# Mutating a minibinder against a Haladaptatus cytidine deaminase

The site on this cytidine deaminase, from an unclassified Haladaptatus, posed a mixed chemical problem. It offered a strand with backbone groups to pair and hydrophobic side chains to cover, flanked by helices and loops bearing carboxylates and amides. A 78-residue minibinder had to accommodate both kinds of surface. All structures and binding outcomes here were computed, and none was measured.

Target sequence: MNALIEAARDIQAAAHVPYSDYRVGAALETADGIVFTGCNLENANYSNSLHAEEVAIAEAVKNGHREFARIAVSSGRRDGVTPCGMCRQTLSEFCDKDLVVLCDEGDSVTEYTLGELLPNTITEGHLK

Starting binder: SNIYEEIVEDLQKEYNVEVELVGAYETSDPDYIIVDLLLKAKDGSSESEVIILVDKSMSDEEIRKKFERAVKLFEENN

Predicted complex (target, then binder):
């Protein structure tokens, strides 16, 4: 079992999910091996909800960490949850395409790179 | 006290940060320990919870350097 996945599982207890009861945790590891966690925070207007990955990134960046190696994502159902499209785009703002994304399947872990999850999205383009 | 408590005590003497060892737990990965630290500005203005994944093969000095990196960056940004 991956220890980063276990950290993503543990933070789920802090999730604010009164509407769905669907807890999600994320564990973001810096290039230096320091881990920041986040859990989802639901809003009655679901489009305003904060995702676990966003919370983890915000904490890391707020504390001066800018280089990341891996992120683990886990739901309370251990159902192989992946970052949603918005979270993939947010991750691409702070992380390279070689960021390792670990998704918790319960008895196993599925690994992607961020680049595999974003093959056809707008990336580091400039408007001139 | 254990090595994590010793490191935390040392780092509190060297940096202007409150460092609390929240816990250290075994994982289902037998090679790693999860260490949970709570970092606080001494004036109470900010705090951050950080996790250190400690490979059981790491030396005490390697562990200290990981903890120290987190504490130092917290001090610099808070």
């Amino acid at each position: 079992m991956n220890a980063l996945i276990e950290a993503a599982r543990d933070i789920q207890a802090a999730a604010h999910v009164p509407y769905s009861d669907y807890r999600v945790g994320a564990a973001l590891e810096t290039a230096d091996g320091i881990v920041f966690t986040g859990c989802n925070l639901e809003n009655a207007n679901y489009s305003n909800s904060l995702h676990a990955e966003e919370v983890a990134i915000a904490e890391a960046v707020k504390n001066g960490h800018r280089e990341f190696a891996r992120i683990a994502v886990s739901s309370g159902r251990r159902d192989g949850v992946t970052p949603c499209g918005m979270c993939r785009q947010t991750l691409s703002e702070f992380c390279d395409k070689d960021l390792v994304v670990l998704c918790d399947e319960g008895d196993s872990v599925t690994e992607y790179t961020l680049g595999e999850l974003l093959p056809n999205t707008i990336t580091e383009g400039h408007l001139k | 006290s254990n090595i994590y408590e010793e490191i935390v005590e040392d780092l509190q003497k060297e940096y202007n940060v409150e460092v609390e060892l929240v816990g250290a737990y075994e994982t289902s990965d037998p090679d790693y320990i999860i260490v949970d630290l709570l970092l606080k500005a001494k004036d109470g203005s900010s705090e951050s919870e950080v996790i250190i994944l400690v490979d059981k093969s790491m030396s005490d000095e390697e562990i200290r350097k990981k903890f120290e990196r987190a504490v130092k960056l917290f001090e610099e940004n808070n």

In the starting model, the binder's third strand paired with target Val35, its second helix lay across target Asp32, Ile34 and His65, and a loop reached target Glu6. A script chose the mutations, all in the binder. Each trial was built on the best design so far and compared with it, and only improvements were carried forward.

## Trial 1: p.Ser48Lys and p.Ile51Met

Together, p.Ser48Lys and p.Ile51Met were predicted to weaken binding sharply. On the binder's third strand, Ser48 had hydrogen-bonded to target Glu59 and Asn63, while Ile51 paired with the backbone of target Val35 and packed against it. The variant could not be placed reliably. Two long, flexible side chains may have fitted this strand poorly, though their effects could not be separated.

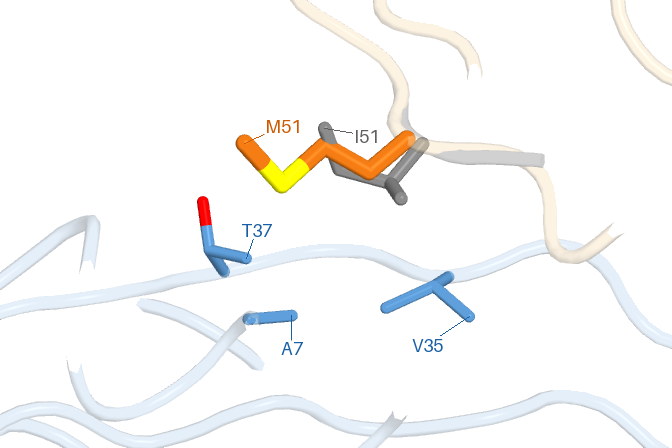
p.Ile51Met laid onto the earlier design's pose near target Ala7, Val35 and Thr37, with the old side chain gray, the new one orange and target residues blue. The close-ups each come from a single predicted structure, whose polar contacts are dashed; the discussion ignores those that don't recur across predictions.

## Trial 2: p.Leu73Phe and p.Phe74Met

With p.Leu73Phe and p.Phe74Met, computed binding went down steeply. In the binder's second helix, Leu73 had rested against target His65, and Phe74 only grazed target Asn63. No dependable pose emerged. A rigid ring might have crowded His65, or removing Phe74 might have disturbed the binder's own packing.

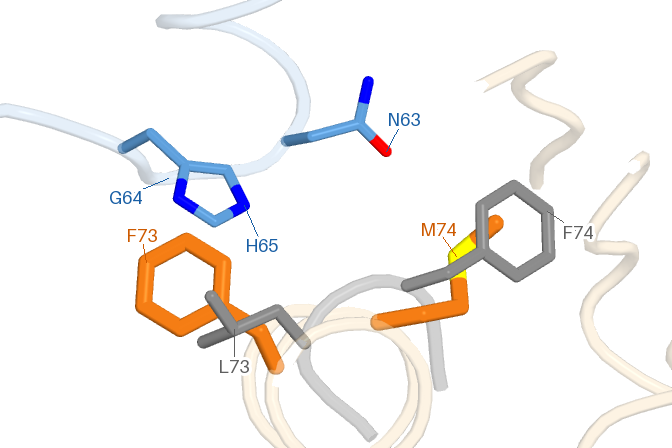
p.Leu73Phe and p.Phe74Met beside target Asn63, Gly64 and His65.

## Trial 3: p.Glu47Tyr and p.Val50Arg

The pair p.Glu47Tyr and p.Val50Arg came out far behind in the prediction. Binder Glu47 had been at the fringe, near target Glu59 and Lys62, whereas Val50 packed against target Phe36. The new arrangement was uncertain, but replacing a compact hydrophobic group with a long, charged one seemed the likelier difficulty.

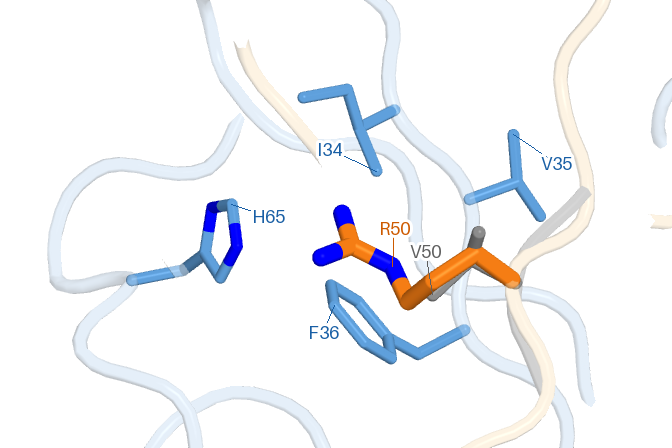
p.Val50Arg laid onto the earlier design's pose, with target Ile34, Val35, Phe36 and His65.

## Trial 4: p.Asn77Leu

On its own, p.Asn77Leu was computed to be strongly unfavorable. Binder Asn77, at the end of the second helix, had lain against target Asn63 and hydrogen-bonded to its backbone. Leucine is similar in size but cannot make that bond, and the complex no longer modelled convincingly. This suggested that a polar group suited the spot.

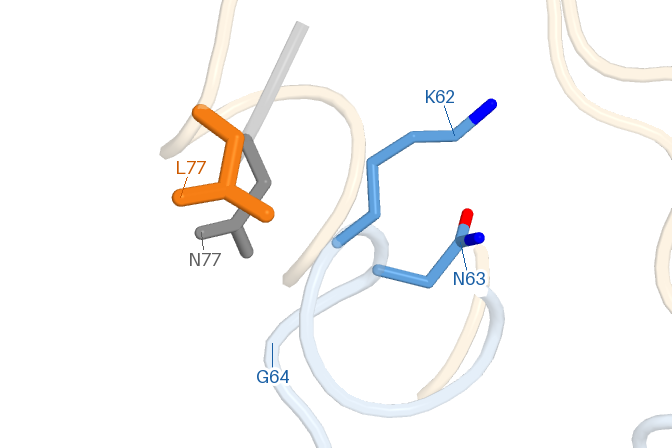
p.Asn77Leu near target Lys62, Asn63 and Gly64.

## Trial 5: p.Leu53Pro

Predicted affinity fell with p.Leu53Pro. Binder Leu53 had packed against target Val35 from the third strand, and the variant had no trustworthy pose. Proline offers less hydrophobic reach and lacks a backbone NH, so it could have compromised both the packing and the strand.

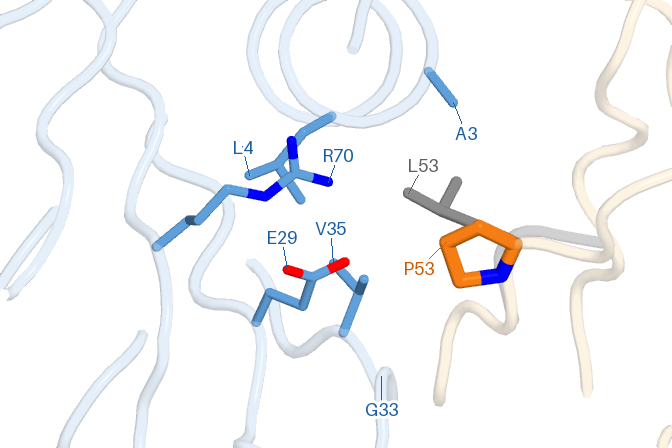
p.Leu53Pro among target Ala3, Leu4, Gly33 and Val35.

## Trial 6: p.Ser28Phe and p.Phe74Ser

Combining p.Ser28Phe with p.Phe74Ser sent computed binding far down. Binder Ser28, in a loop, had touched target Met1 and hydrogen-bonded to target Glu6 through both backbone and side chain. The variant's placement was unresolved. Phenylalanine has no hydroxyl for that carboxylate, although shrinking binder Phe74, which scarcely met target Asn63, could also have harmed the fold.

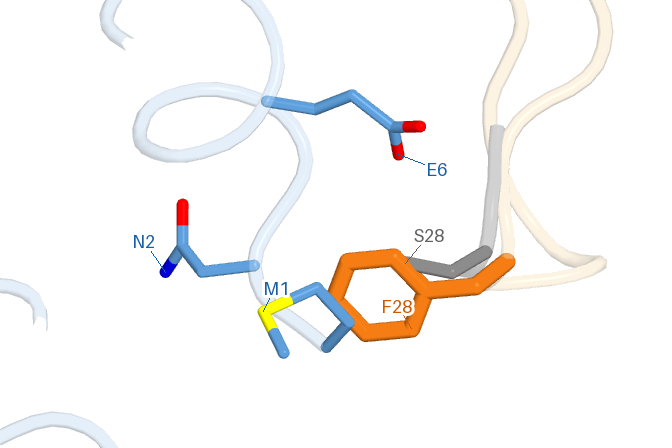
p.Ser28Phe laid onto the earlier design's pose beside target Met1, Asn2 and Glu6.

## Trial 7: p.Tyr25Arg and p.Lys42Arg

The mutations p.Tyr25Arg and p.Lys42Arg were predicted to strengthen binding. On the binder's first strand, Tyr25 had made no lasting target contact, but Arg25 formed salt bridges with target Glu6 and Asp10. Those carboxylates sit a helical turn apart, a good spacing for a guanidinium group. Binder loop position 42 had no persistent contact before or after, so Arg25 was the likelier contributor, though it was not tested alone. Both mutations were carried forward.

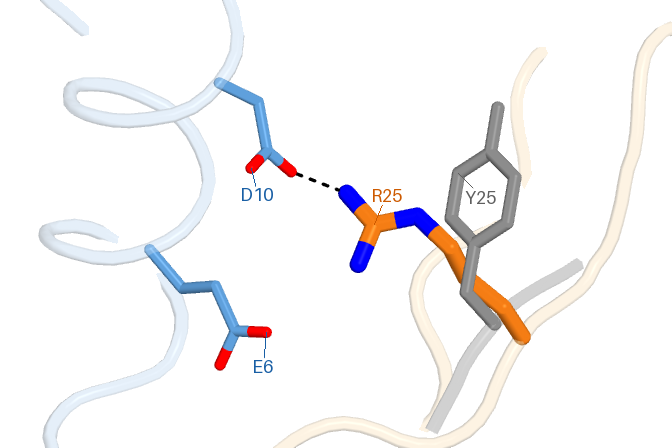
p.Tyr25Arg with target Glu6 and Asp10.

## Trial 8: p.Ser48Asn and p.Asn77Leu

Predicted affinity fell a long way with p.Ser48Asn and p.Asn77Leu. Binder Ser48 had been bonding to target Glu59 and Asn63, and binder Asn77 now lay against target Asn63 and Gly64. The variant gave no reliable complex. Since Leu77 had already been very unfavorable alone, little could be learned about Asn48.

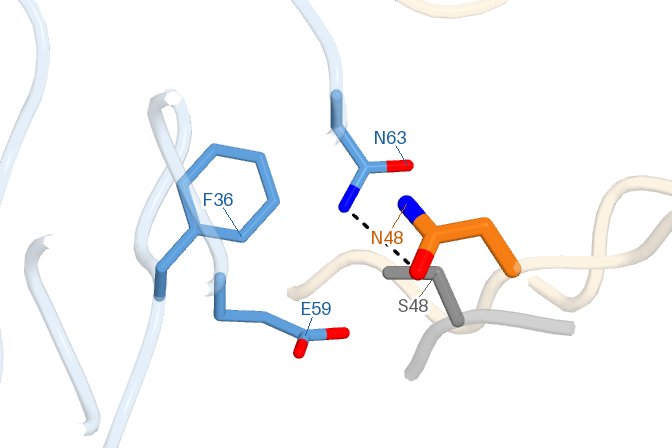
p.Ser48Asn near target Phe36, Glu59 and Asn63.

## Trial 9: p.Ile34Tyr and p.Ser48Gly

Together, p.Ile34Tyr and p.Ser48Gly were computed to be highly unfavorable. On the binder's second strand, Ile34 had only brushed the target's first helix, whereas Tyr34 packed against target Ala3 and Ala7 and hydrogen-bonded to their backbones. However, binder Arg25 lost its salt bridge to target Glu6, Thr27 its packing on that residue, and Leu53 its contact with target Ala3. Binder Gly48 also gave up the serine's hydrogen bonds, barely reaching target Glu59. The ring may have displaced better contacts, and glycine may have loosened the strand.

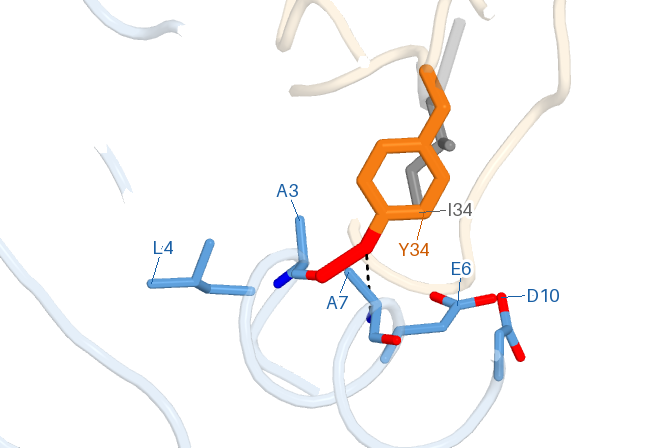
p.Ile34Tyr beside target Ala3, Glu6, Ala7 and Asp10.

## Trial 10: p.Glu47Ala and p.Ile51Arg

The variant carrying p.Glu47Ala and p.Ile51Arg came out well behind in the prediction, by a wide margin. Binder Glu47 had hardly touched target Glu59 and Lys62, but Ile51 anchored the pairing with target Val35. No clear pose remained. Arginine can make the same backbone bond, so its charge and length beside valine were the more plausible problem.

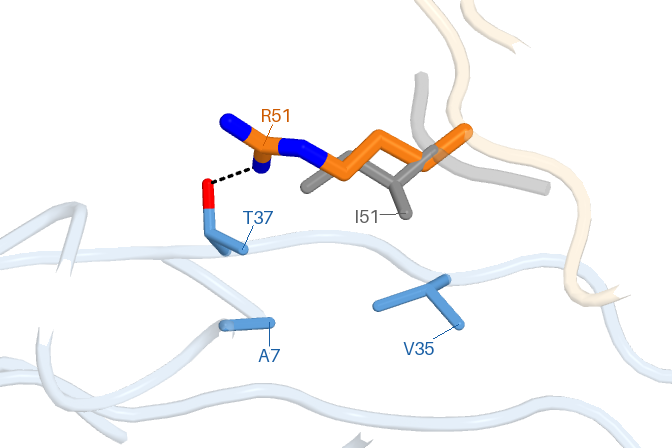
p.Ile51Arg near target Ala7, Val35 and Thr37.

## Trial 11: p.Val50Thr and p.Phe74Met

Computed binding dropped heavily with p.Val50Thr and p.Phe74Met, and the binder's position became uncertain. Threonine keeps the shape of binder Val50 but would bring a hydroxyl to its hydrophobic contact with target Phe36. Yet every variant replacing binder Phe74 had also fared badly, despite its marginal contact with target Asn63, so either mutation could have been responsible.

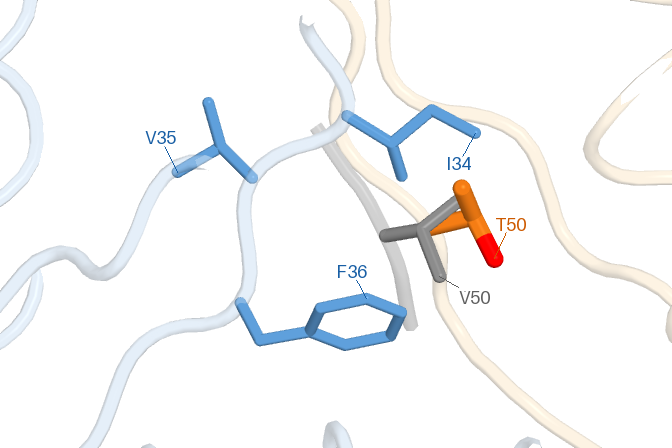
p.Val50Thr with target Ile34, Val35 and Phe36.

## Trial 12: p.Arg25Asn and p.Leu53Glu

Introducing p.Arg25Asn and p.Leu53Glu was predicted to weaken binding greatly. Binder Arg25 had bridged target Glu6 and Asp10, and Leu53 had covered target Ala3 and Val35. The variant could not be positioned with confidence. Both changes looked costly, since asparagine is short and neutral, and glutamate would put charge on a nonpolar patch.

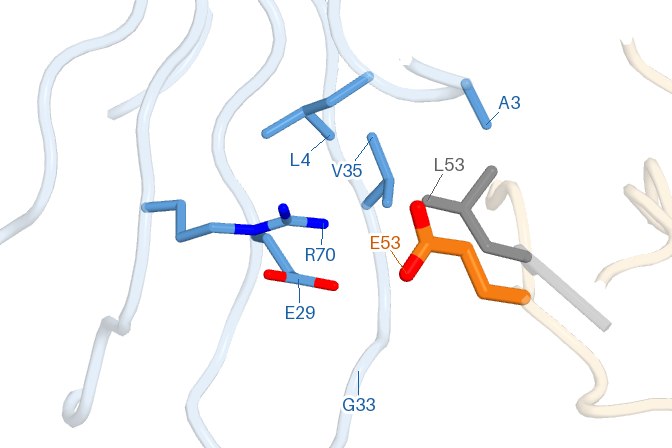
p.Leu53Glu among target Ala3, Leu4, Glu29 and Val35.

## Trial 13: p.Glu6Arg

Predicted affinity was essentially unchanged by p.Glu6Arg. This was the binder's own Glu6, in its first helix, and neither side chain made steady contact with the target. Binder Thr27 gained packing against target Ala3, but reversing a charge away from the interface brought no evident benefit, and the mutation was not kept.

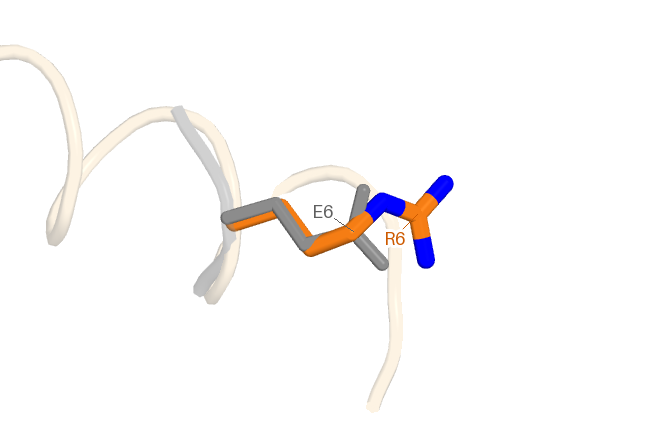
p.Glu6Arg, with no target residue close enough to be drawn.

## Trial 14: p.Thr27Ser and p.Ser48Ala

With p.Thr27Ser and p.Ser48Ala, computed binding went up. In the binder's loop, Thr27 had simply packed against target Glu6, whereas Ser27 hydrogen-bonded to it, perhaps because losing the methyl let the hydroxyl turn. Binder Ala48 surrendered the hydrogen bonds to target Glu59 and Asn63 and only skimmed them. Those bonds were thus dispensable here, and their loss alone was unlikely to explain the earlier results at position 48. The pair was carried forward, with the credit undivided.

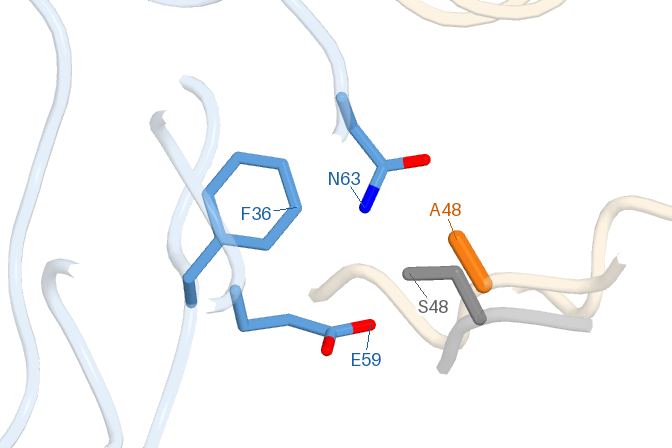
p.Ser48Ala near target Phe36, Glu59 and Asn63.

## Trial 15: p.Ser27Glu

The single mutation p.Ser27Glu was computed to be very unfavorable. Binder Ser27 had hydrogen-bonded to target Glu6, and Glu27 instead pressed a like charge against it, making repulsion the natural explanation. Binder Asp29 and Leu53 also lost packing on target Ala3 and Leu4, respectively. New contacts from binder Ile34 to target Ala3 and binder Lys66 to target Gly33 did not compensate.

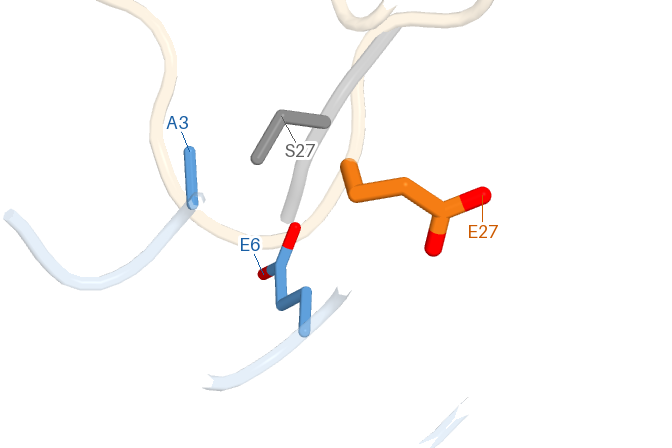
p.Ser27Glu beside target Ala3 and Glu6.

## Trial 16: p.Asn77Arg

In the prediction, p.Asn77Arg came out behind. Binder Asn77 had packed against target Asn63, and arginine extended that contact to target Gly64, while binder Asp29 lost touch with target Ala3. The contacts did not clearly explain the decline. Taken with Leu77, it hinted that this position preferred a side chain both compact and polar.

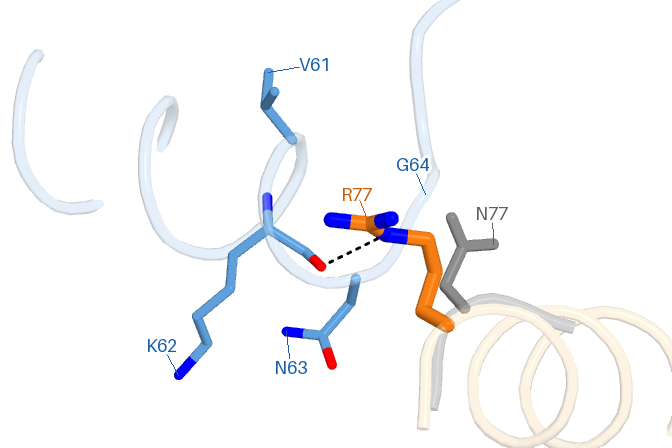
p.Asn77Arg near target Lys62, Asn63 and Gly64.

## Trial 17: p.Ile51Arg and p.Lys66His

Predicted affinity plunged with p.Ile51Arg and p.Lys66His. Binder Ile51 had paired with and packed on target Val35, while Lys66, in the second helix, lightly touched target Asp32, Gly33 and Ile34. No credible pose was found. Arg51 had now accompanied a large loss with different partners, which made it the main suspect without clearing His66.

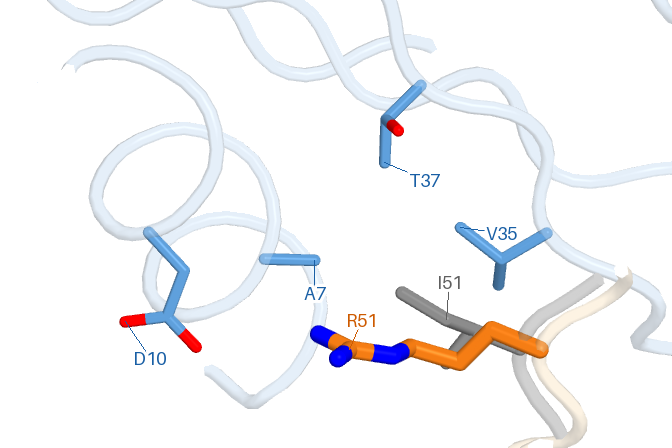
p.Ile51Arg with target Ala7, Asp10, Val35 and Thr37.

## Trial 18: p.Lys66Ile

By itself, p.Lys66Ile was predicted to strengthen binding, and it was carried forward. Binder Ile66 only grazed target Asp32, Gly33 and Ile34, just as lysine had, so the contacts did not account for the gain. Possibly a less flexible, uncharged side chain sat more comfortably at the edge of the hydrophobic patch.

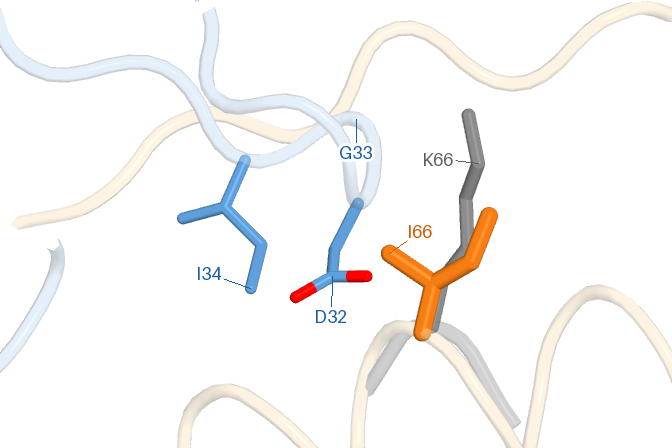
p.Lys66Ile beside target Asp32, Gly33 and Ile34.

## Trial 19: p.Glu49Pro and p.Ile66Leu

Computed binding went down markedly with p.Glu49Pro and p.Ile66Leu. Binder Leu66 packed more fully on target Gly33 and Ile34 than isoleucine had, and Pro49, like the glutamate, scarcely reached target Phe36 and Glu59. Target Ile34 gained contact with binder Ile52 but lost it with Val50. Proline may have distorted the third strand, though leucine's part was not isolated.

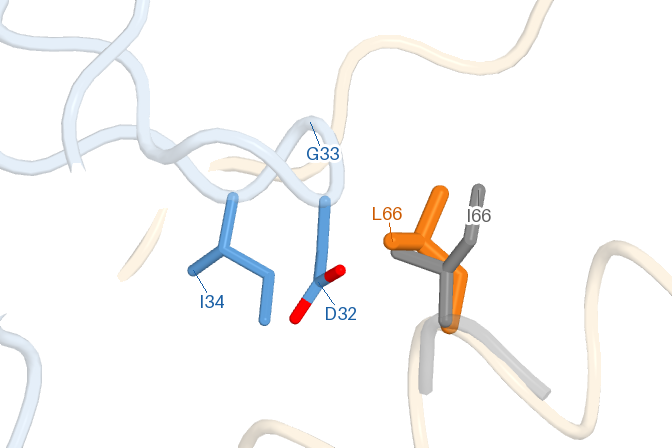
p.Ile66Leu beside target Asp32, Gly33 and Ile34.

## The resulting design and what the target wants

The best design overall came from trial 18 and carried p.Tyr25Arg, p.Thr27Ser, p.Lys42Arg, p.Ser48Ala and p.Lys66Ile. It came out far ahead of the start in the prediction, with a confidently modelled interface.

Final binder: SNIYEEIVEDLQKEYNVEVELVGARESSDPDYIIVDLLLKARDGSSEAEVIILVDKSMSDEEIRKIFERAVKLFEENN

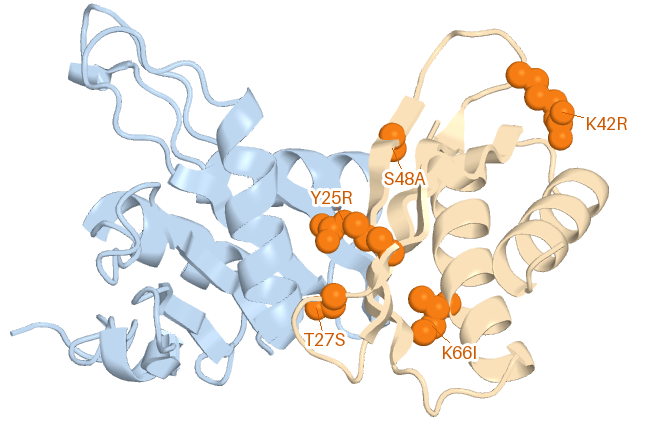
The whole final complex, with the target pale blue, the binder pale orange and side chains that differ from the start as orange spheres.

The predictions favored a hydrophobic center built on strand pairing. Binder Ile51 paired with target Val35, Val50 covered target Ile34 and Phe36, and Leu53 covered target Ala3, Leu4 and Val35. From the second helix, binder Ala70 and Leu73 packed on target Ile34 and His65, respectively, and Arg69 formed a salt bridge with target Asp32, although positions 69 and 70 were never varied.

At the target's acidic first helix, the predictions favored positive charge and small hydrogen-bond donors: binder Arg25 for target Glu6 and Asp10, and Ser27 and Ser28 for Glu6. Around the rim, they preferred asparagine at binder position 77 and isoleucine over lysine at 66, and accepted alanine at 48.

The clearest things to avoid were a carboxylate facing target Glu6, proline in the pairing strand, and leucine or arginine at binder position 77. Evidence from paired mutations also argued against charge at binder positions 50, 51 and 53, a bulky ring at 34, and replacing Phe74.